The starting design is a 118-residue nanobody set against a PadR-like family transcriptional regulator from Bacillales. None of these binders has been made or tested, so every structure and binding effect is a computed prediction.

Target sequence: MKQIEQLTDSVFYIMAALSNPRHGYAVMALIEETTKGTVNIGPASMYTIIKKLLQQELIYLYDDSDSRRKTYLLTQKGREVLREDIERRKVMIQLAENGLKEEQE

Starting nanobody: QVKLEESGGGLVQAGGSLRLSCAASGSTFDIDYMGWFRQAPGKEREFVADISIENGKTYYADSVKGRFTIYRDNYKNTVYLQMNSLKPEDTAVYYCNAIDEPDLEFYWGQGTQVTVSS

A model of the two together, with the target as the first chain:
Amino acid sequence: MKQIEQLTDSVFYIMAALSNPRHGYAVMALIEETTKGTVNIGPASMYTIIKKLLQQELIYLYDDSDSRRKTYLLTQKGREVLREDIERRKVMIQLAENGLKEEQE
Amino acid sequence: QVKLEESGGGLVQAGGSLRLSCAASGSTFDIDYMGWFRQAPGKEREFVADISIENGKTYYADSVKGRFTIYRDNYKNTVYLQMNSLKPEDTAVYYCNAIDEPDLEFYWGQGTQVTVSS
Repeated sequence: MKQIEQLTDSVFYIMAALSNPRHGYAVMALIEETTKGTVNIGPASMYTIIKKLLQQELIYLYDDSDSRRKTYLLTQKGREVLREDIERRKVMIQLAENGLKEEQE
Repeated sequence: QVKLEESGGGLVQAGGSLRLSCAASGSTFDIDYMGWFRQAPGKEREFVADISIENGKTYYADSVKGRFTIYRDNYKNTVYLQMNSLKPEDTAVYYCNAIDEPDLEFYWGQGTQVTVSS
């Protein structure tokens, strides 16, 4: 079984935001609000990632009835990739928390 | 089609300032964002700053925050990059870009050289 490729933090945030249908402005706003402004992914960075995610079939164009704003959503493949990266990050967190407990000794 | 024309590059001493300009012409009605990227020799093009045309919200790369300011004119056809406290590592070709959000189209200028000497 192949090892899953790691998601960068920016890709992780964008894919997480697209677990529900959202247009690009709403993705950027959600990430900024959720991280209390510590993560600001700008339009150039976000749309570069969206183009890559579309090319990899990890997201798709959910609704294009509004000619000005497009809505994107994770594909099933994209959901699987996101779930696997969530598990990878949980392992990272557990390792760090265990290490910090040992330091307190 | 959108045409982007950069100007304002040049040679400057470390600690100095430059202001880059990017004028957009052609089919500019659908441009949602404009901004700047840069490319140093042997490196990939990297994001510097962008601005939303409609609401003026700005975004910056961490390496330039507090030193560079992106802003636009009242007519929304020209964006500027004020570069202060320049460092030799800011030396690069600076490219204007524009984004047409619905079509995911990126437009690029020809670039303007910025050289910061120590």

Residues are numbered sequentially along each chain, not by an antibody scheme.

The nanobody sits on a target helix bearing Pro43, Ala44, Tyr47 and Lys51. From CDR1, Tyr33 rests on the target's Pro43 and Tyr47, and Asp32 forms a salt bridge with its Arg68. In CDR2, Asp50 hydrogen-bonds to the backbone of target Ala44, Lys57 pairs with target Glu32, and Tyr59 covers target Gly42 and Pro43. Framework Phe37 and CDR3's Ile99 meet target Ala44, while the binder's Glu101, Leu104 and Phe106 gather around target Tyr47.

Each step edits the binder and compares the result with the baseline, the best design so far.

## Step 1: S52I

Checked in silico, S52I looks like an upgrade. Ser52 in CDR2 has no steady contact, whereas isoleucine grazes the target's Tyr25 and Pro43. The binder's Tyr59 also gains target Asn40, while its Ile99 loses target Pro43. A greasier side chain plausibly suits these rings, and Ile52 joins the baseline.

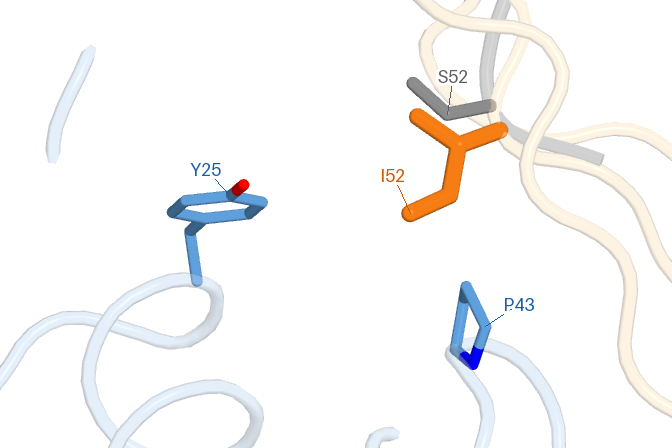
S52I beside target Tyr25 and Pro43, with the old side chain gray, the new one orange and target residues blue. Here and below, any dashes link polar atoms that lie close in one sampled model; the text goes by what most predictions agree on, which may be fewer bonds.

## Step 2: Y59S

One would expect the Y59S variant to bind far more weakly than the baseline. Tyr59 lies along the target from loop residue Asn40 to Pro43, a stretch that serine is probably too small to cover. The variant has no reliable pose, so its contacts are unknown.

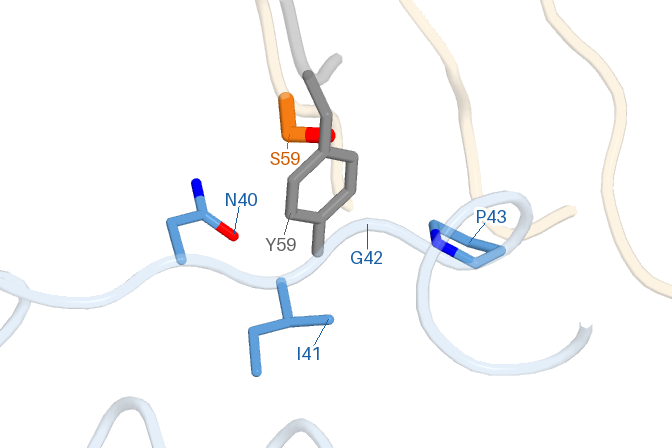
Y59S with target Asn40, Ile41, Gly42 and Pro43.

## Step 3: D32F and D50Q

Per the model, D32F with D50Q probably impairs recognition severely. The binder's Asp32 pairs with target Arg68, and its Asp50 bonds to the backbone of target Ala44. Both charges are removed and no credible placement emerges, but the blame cannot be divided between the edits.

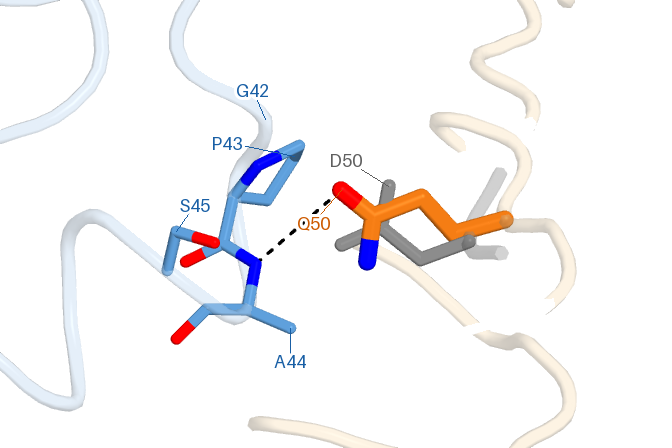
D50Q with target Gly42, Pro43, Ala44 and Ser45.

## Step 4: D50T

For mutant D50T, predicted binding is greatly diminished. Position 50 now changes alone, and the complex again fails to settle. Target Ala44 lies near the start of a helix, where exposed backbone NH groups welcome a negative charge. Threonine's neutral hydroxyl is presumably a poor substitute for the carboxylate.

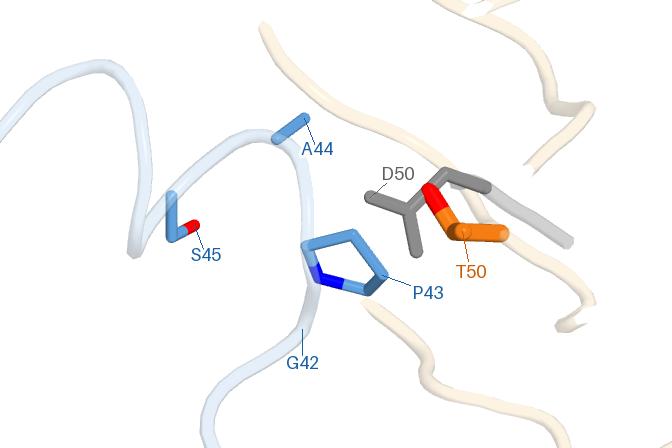
D50T with target Gly42, Pro43, Ala44 and Ser45.

## Step 5: I99Y

As modelled, I99Y probably leaves the binder holding the target more tightly. Ile99 in CDR3 touches target Ala44, while tyrosine reaches target Tyr47 instead. The binder's Tyr33, Ile52 and Glu101 gain packing on target Ala44, Pro43 and Lys70 respectively, although its Leu104 leaves Tyr47. The longer reach and this resettling may explain the gain. Tyr99 is carried forward.

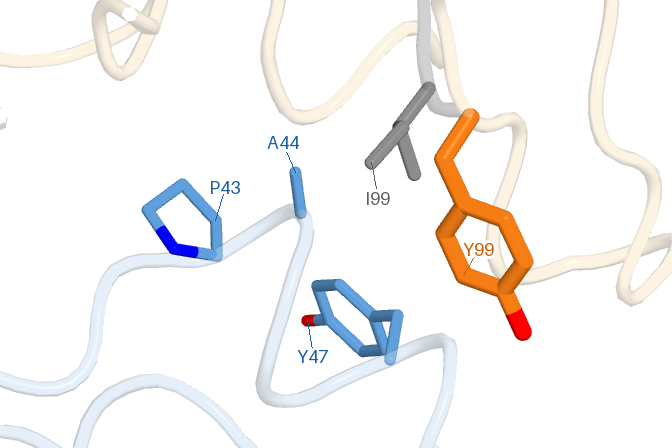
I99Y with target Pro43, Ala44 and Tyr47.

## Step 6: Y99R and L104N

After Y99R and L104N, the binder is predicted to bind more loosely. Arg99 still packs on target Tyr47 and adds a hydrogen bond, but the binder's Glu101 loses its hold on target Tyr47 and Lys70. Asn104 merely brushes target Tyr47 and Tyr72, without Leu104's backbone bond to target Lys51. New contacts with the target's Tyr25 and Met28 apparently do not compensate, and both edits are dropped.

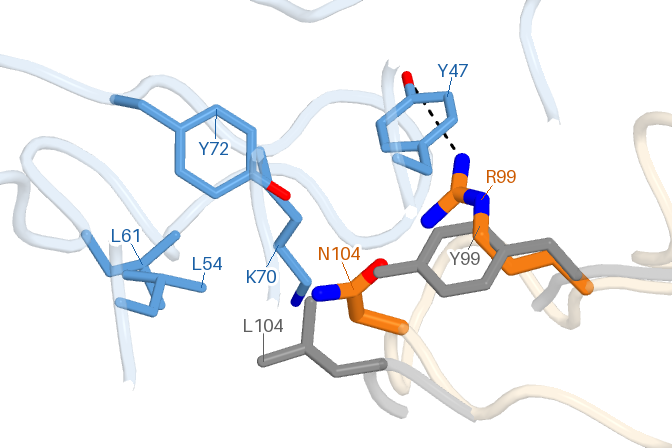
Y99R and L104N with target Tyr47, Leu54, Leu61, Lys70 and Tyr72.

## Step 7: Y59R

In silico, Y59R looks like a major downgrade, with no dependable binding position. Arginine is long but flexible and charged, and it seems unable to replace Tyr59's flat ring against the target's Asn40 to Pro43 stretch.

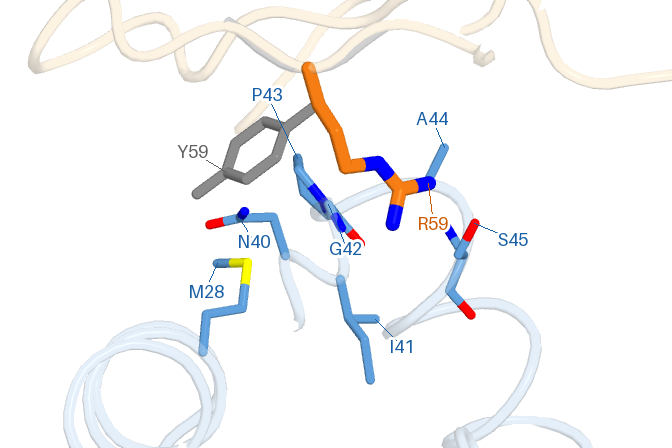
Y59R laid onto the earlier design's pose, with target Met28 and Asn40 through Ser45.

## Step 8: K57R

The K57R variant would be expected to bind about as tightly as the baseline. Arginine keeps Lys57's salt bridge with target Glu32 and adds a hydrogen bond to target Asn40. That bond brings no clear benefit, perhaps because water serves as an equally good partner. Lys57 stays.

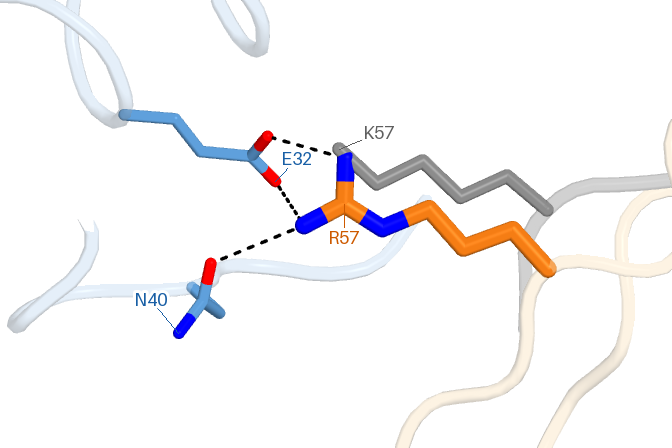
K57R with target Glu32 and Asn40.

## Step 9: Y33F and Y99I

According to the model, Y33F with Y99I probably impairs recognition. Phe33 keeps the target's Pro43 and Tyr47 but trades Ala44 for Tyr25 and Met28. Ile99 falls back from target Tyr47 to Ala44, and the binder's Ile52, Pro102 and Phe106 lose contacts, though its Leu104 regains Tyr47. Undoing step 5 could account for the decline, so Phe33's own effect is unresolved.

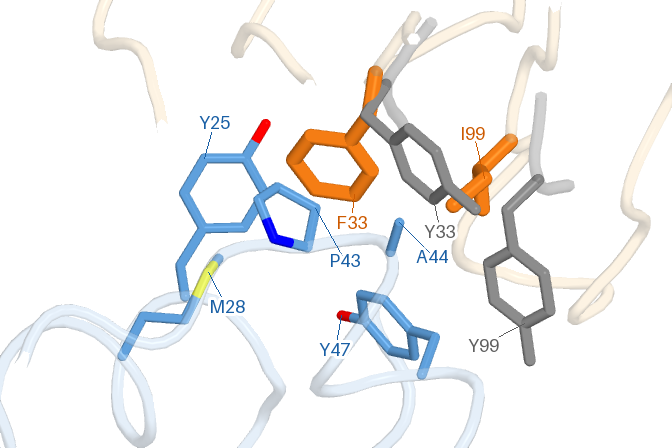
Y33F and Y99I with target Tyr25, Met28, Pro43, Ala44 and Tyr47.

## Step 10: D50I and L104Y

For the D50I and L104Y double mutant, computed binding is sharply diminished, and no pose can be trusted. Isoleucine cannot reproduce Asp50's hydrogen bond to target Ala44. Given step 4, that loss may suffice, leaving open whether tyrosine can replace Leu104 near target Lys51.

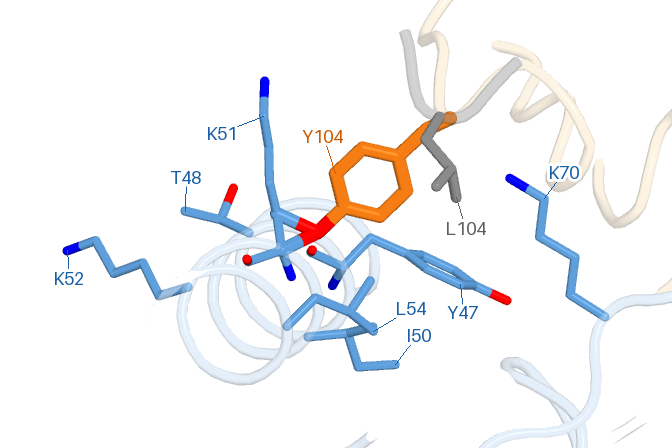
L104Y with target Tyr47, Thr48, Ile50, Lys51, Lys52, Leu54 and Lys70.

## Step 11: Y59L

Y59L is predicted to leave the binder holding on less tightly. Leucine retains target Asn40 but gives up tyrosine's packing on Ile41, Gly42 and Pro43, despite a new salt bridge from binder Glu105 to target Lys51. The decline is milder than with serine or arginine, suggesting that hydrophobic bulk does part of the ring's job.

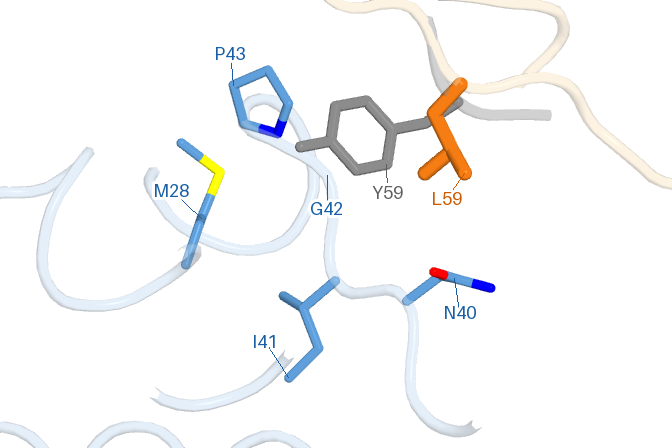
Y59L with target Met28, Asn40, Ile41, Gly42 and Pro43.

## Step 12: D50F and E54D

After D50F and E54D, the binder is expected to bind far more loosely, and its placement is uncertain. The binder's Glu54 has no steady contact and changes conservatively. Suspicion therefore falls on Phe50, which replaces the hydrogen-bonding partner of target Ala44 with a bulky nonpolar ring.

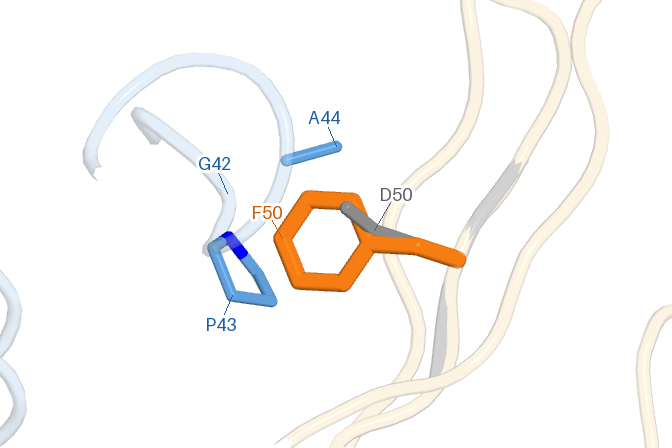
D50F laid onto the earlier design's pose, with target Gly42, Pro43 and Ala44.

## Step 13: F106I

Checked computationally, F106I looks like a steep downgrade. Phe106 in CDR3 spans Tyr47, Thr48 and Lys51 on the target helix, whereas isoleucine reaches only Lys51. The binder's Tyr33 also loses target Ala44. Both side chains are hydrophobic, so the ring's breadth is probably what matters.

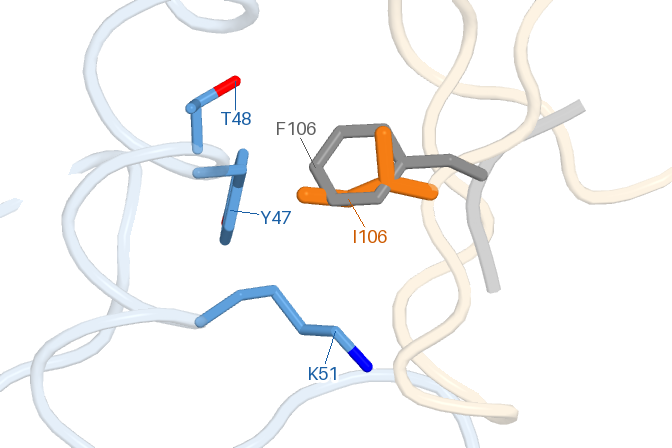
F106I with target Tyr47, Thr48 and Lys51.

## Step 14: F29K and Y99L

One would expect F29K with Y99L to bind about as tightly as the baseline. Phe29 in CDR1 only skims target Arg68, and lysine makes no lasting contact. Leu99 keeps tyrosine's packing on target Tyr47, though binder Pro102 loses a backbone bond to target Lys70. Position 99 may thus need to reach Tyr47 more than it needs a ring. Neither edit is kept.

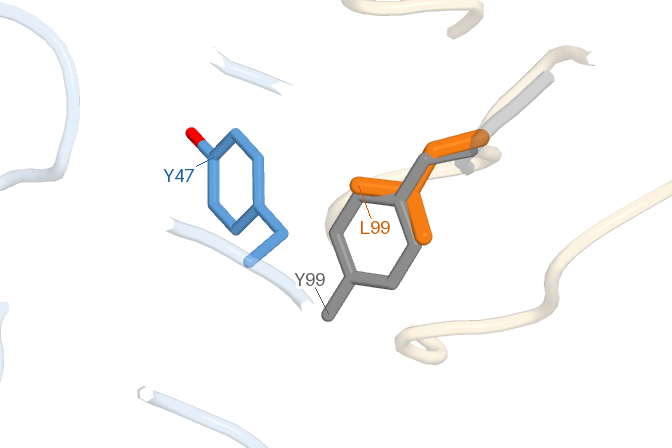
Y99L with target Tyr47.

## Step 15: D50Y

Per the model, D50Y probably damages recognition heavily, leaving no convincing pose. Tyrosine can hydrogen-bond, but it is neutral and much larger than aspartate. As with threonine, a hydroxyl does not appear to satisfy the site at target Pro43 and Ala44.

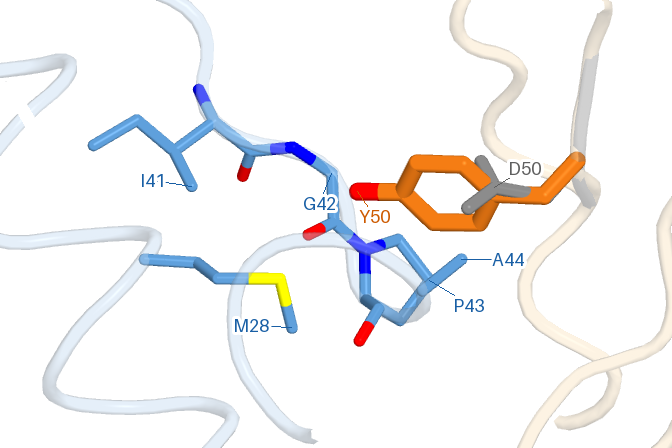
D50Y laid onto the earlier design's pose, with target Met28, Ile41, Gly42, Pro43 and Ala44.

## Step 16: N55D

In mutant N55D, predicted binding is preserved. Asn55 in CDR2 makes only glancing contact with target Tyr25, and aspartate makes no steady contact. This peripheral position seems to contribute little, and the baseline is unchanged.

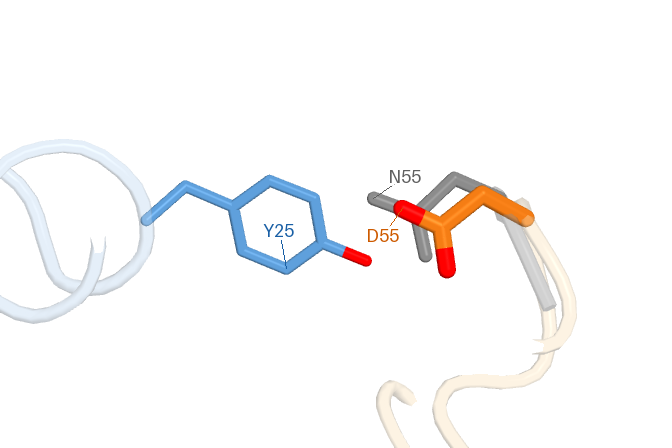
N55D with target Tyr25.

## Step 17: D30R and I53L

As modelled, D30R and I53L together probably leave the binder gripping more tightly. In this baseline, Asp30 in CDR1 forms a salt bridge with target Arg68, which arginine gives up without finding another partner. Neither isoleucine nor leucine at binder position 53 steadily touches the target. The contacts do not explain the gain, and neither edit can be credited alone. Both enter the baseline.

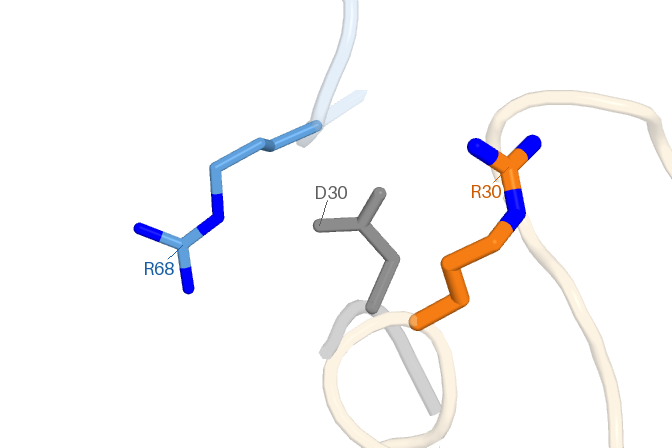
D30R with target Arg68.

## Step 18: D32I and N97W

After D32I and N97W, the binder is predicted to bind much more loosely. The binder's Asp32, now resting on target Tyr25, becomes an isoleucine with no steady contact. Asn97 in CDR3 barely reaches target Ala44, while tryptophan presses on both Pro43 and Ala44. The binder's Tyr33 and Asp50 lose their packing on Ala44 and its Phe106 loses target Thr48, despite new contacts with target Met28 and Tyr25. Tryptophan may be crowding its neighbors, though the edits are not separated.

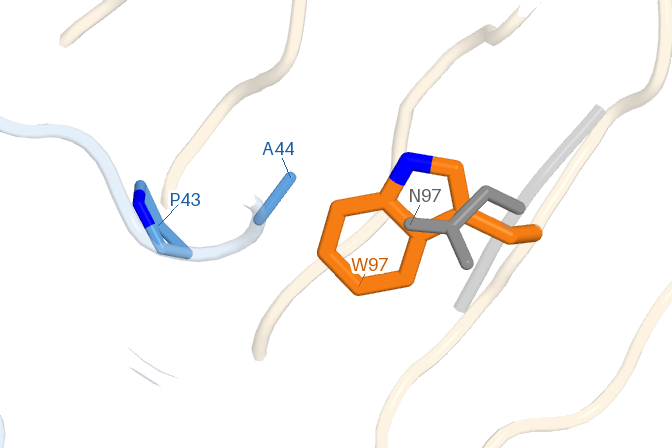
N97W with target Pro43 and Ala44.

## The resulting design

The best design comes from step 17 and carries D30R, S52I, I53L and I99Y. It is predicted to bind far better than the start, with moderate confidence in the modelled interface.

Final nanobody: QVKLEESGGGLVQAGGSLRLSCAASGSTFRIDYMGWFRQAPGKEREFVADIILENGKTYYADSVKGRFTIYRDNYKNTVYLQMNSLKPEDTAVYYCNAYDEPDLEFYWGQGTQVTVSS

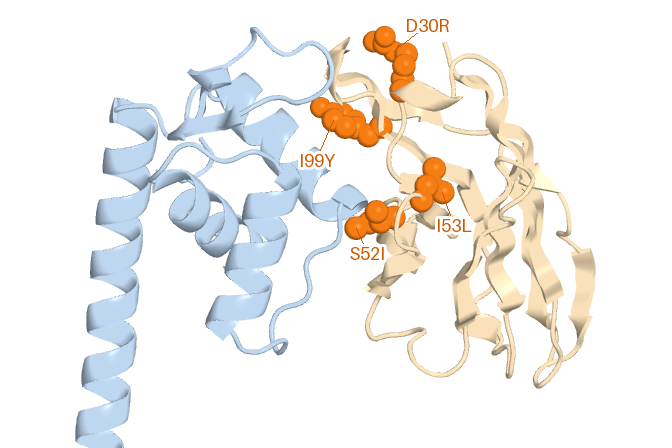
The final complex, with the target pale blue, the binder pale orange and side chains that differ from the start shown as orange spheres.

The predictions favor a binder that closely covers the target from Asn40 to Lys51. Three binder positions stand out: Asp50 as a small, charged partner for the backbone of target Ala44, Tyr59 as a flat ring over the preceding loop, and Phe106 as a broad ring across target Tyr47, Thr48 and Lys51. Every replacement tried at these positions lowers predicted binding.

Around that core, the models favor isoleucine at binder position 52, against target Tyr25 and Pro43. At position 99 they favor tyrosine, or possibly leucine, reaching target Tyr47 alongside the binder's Tyr33 and Glu101. Lysine or arginine serves at position 57, opposite target Glu32. Arg30 and Leu53 are favored as a pair for reasons the contacts do not reveal.

The predictions argue against removing the carboxylate at binder position 50, giving up the rings at 59 and 106 and, more tentatively, adding bulk beside target Ala44. An extra hydrogen bond or salt bridge at the edge does not appear to make up for disturbing this core.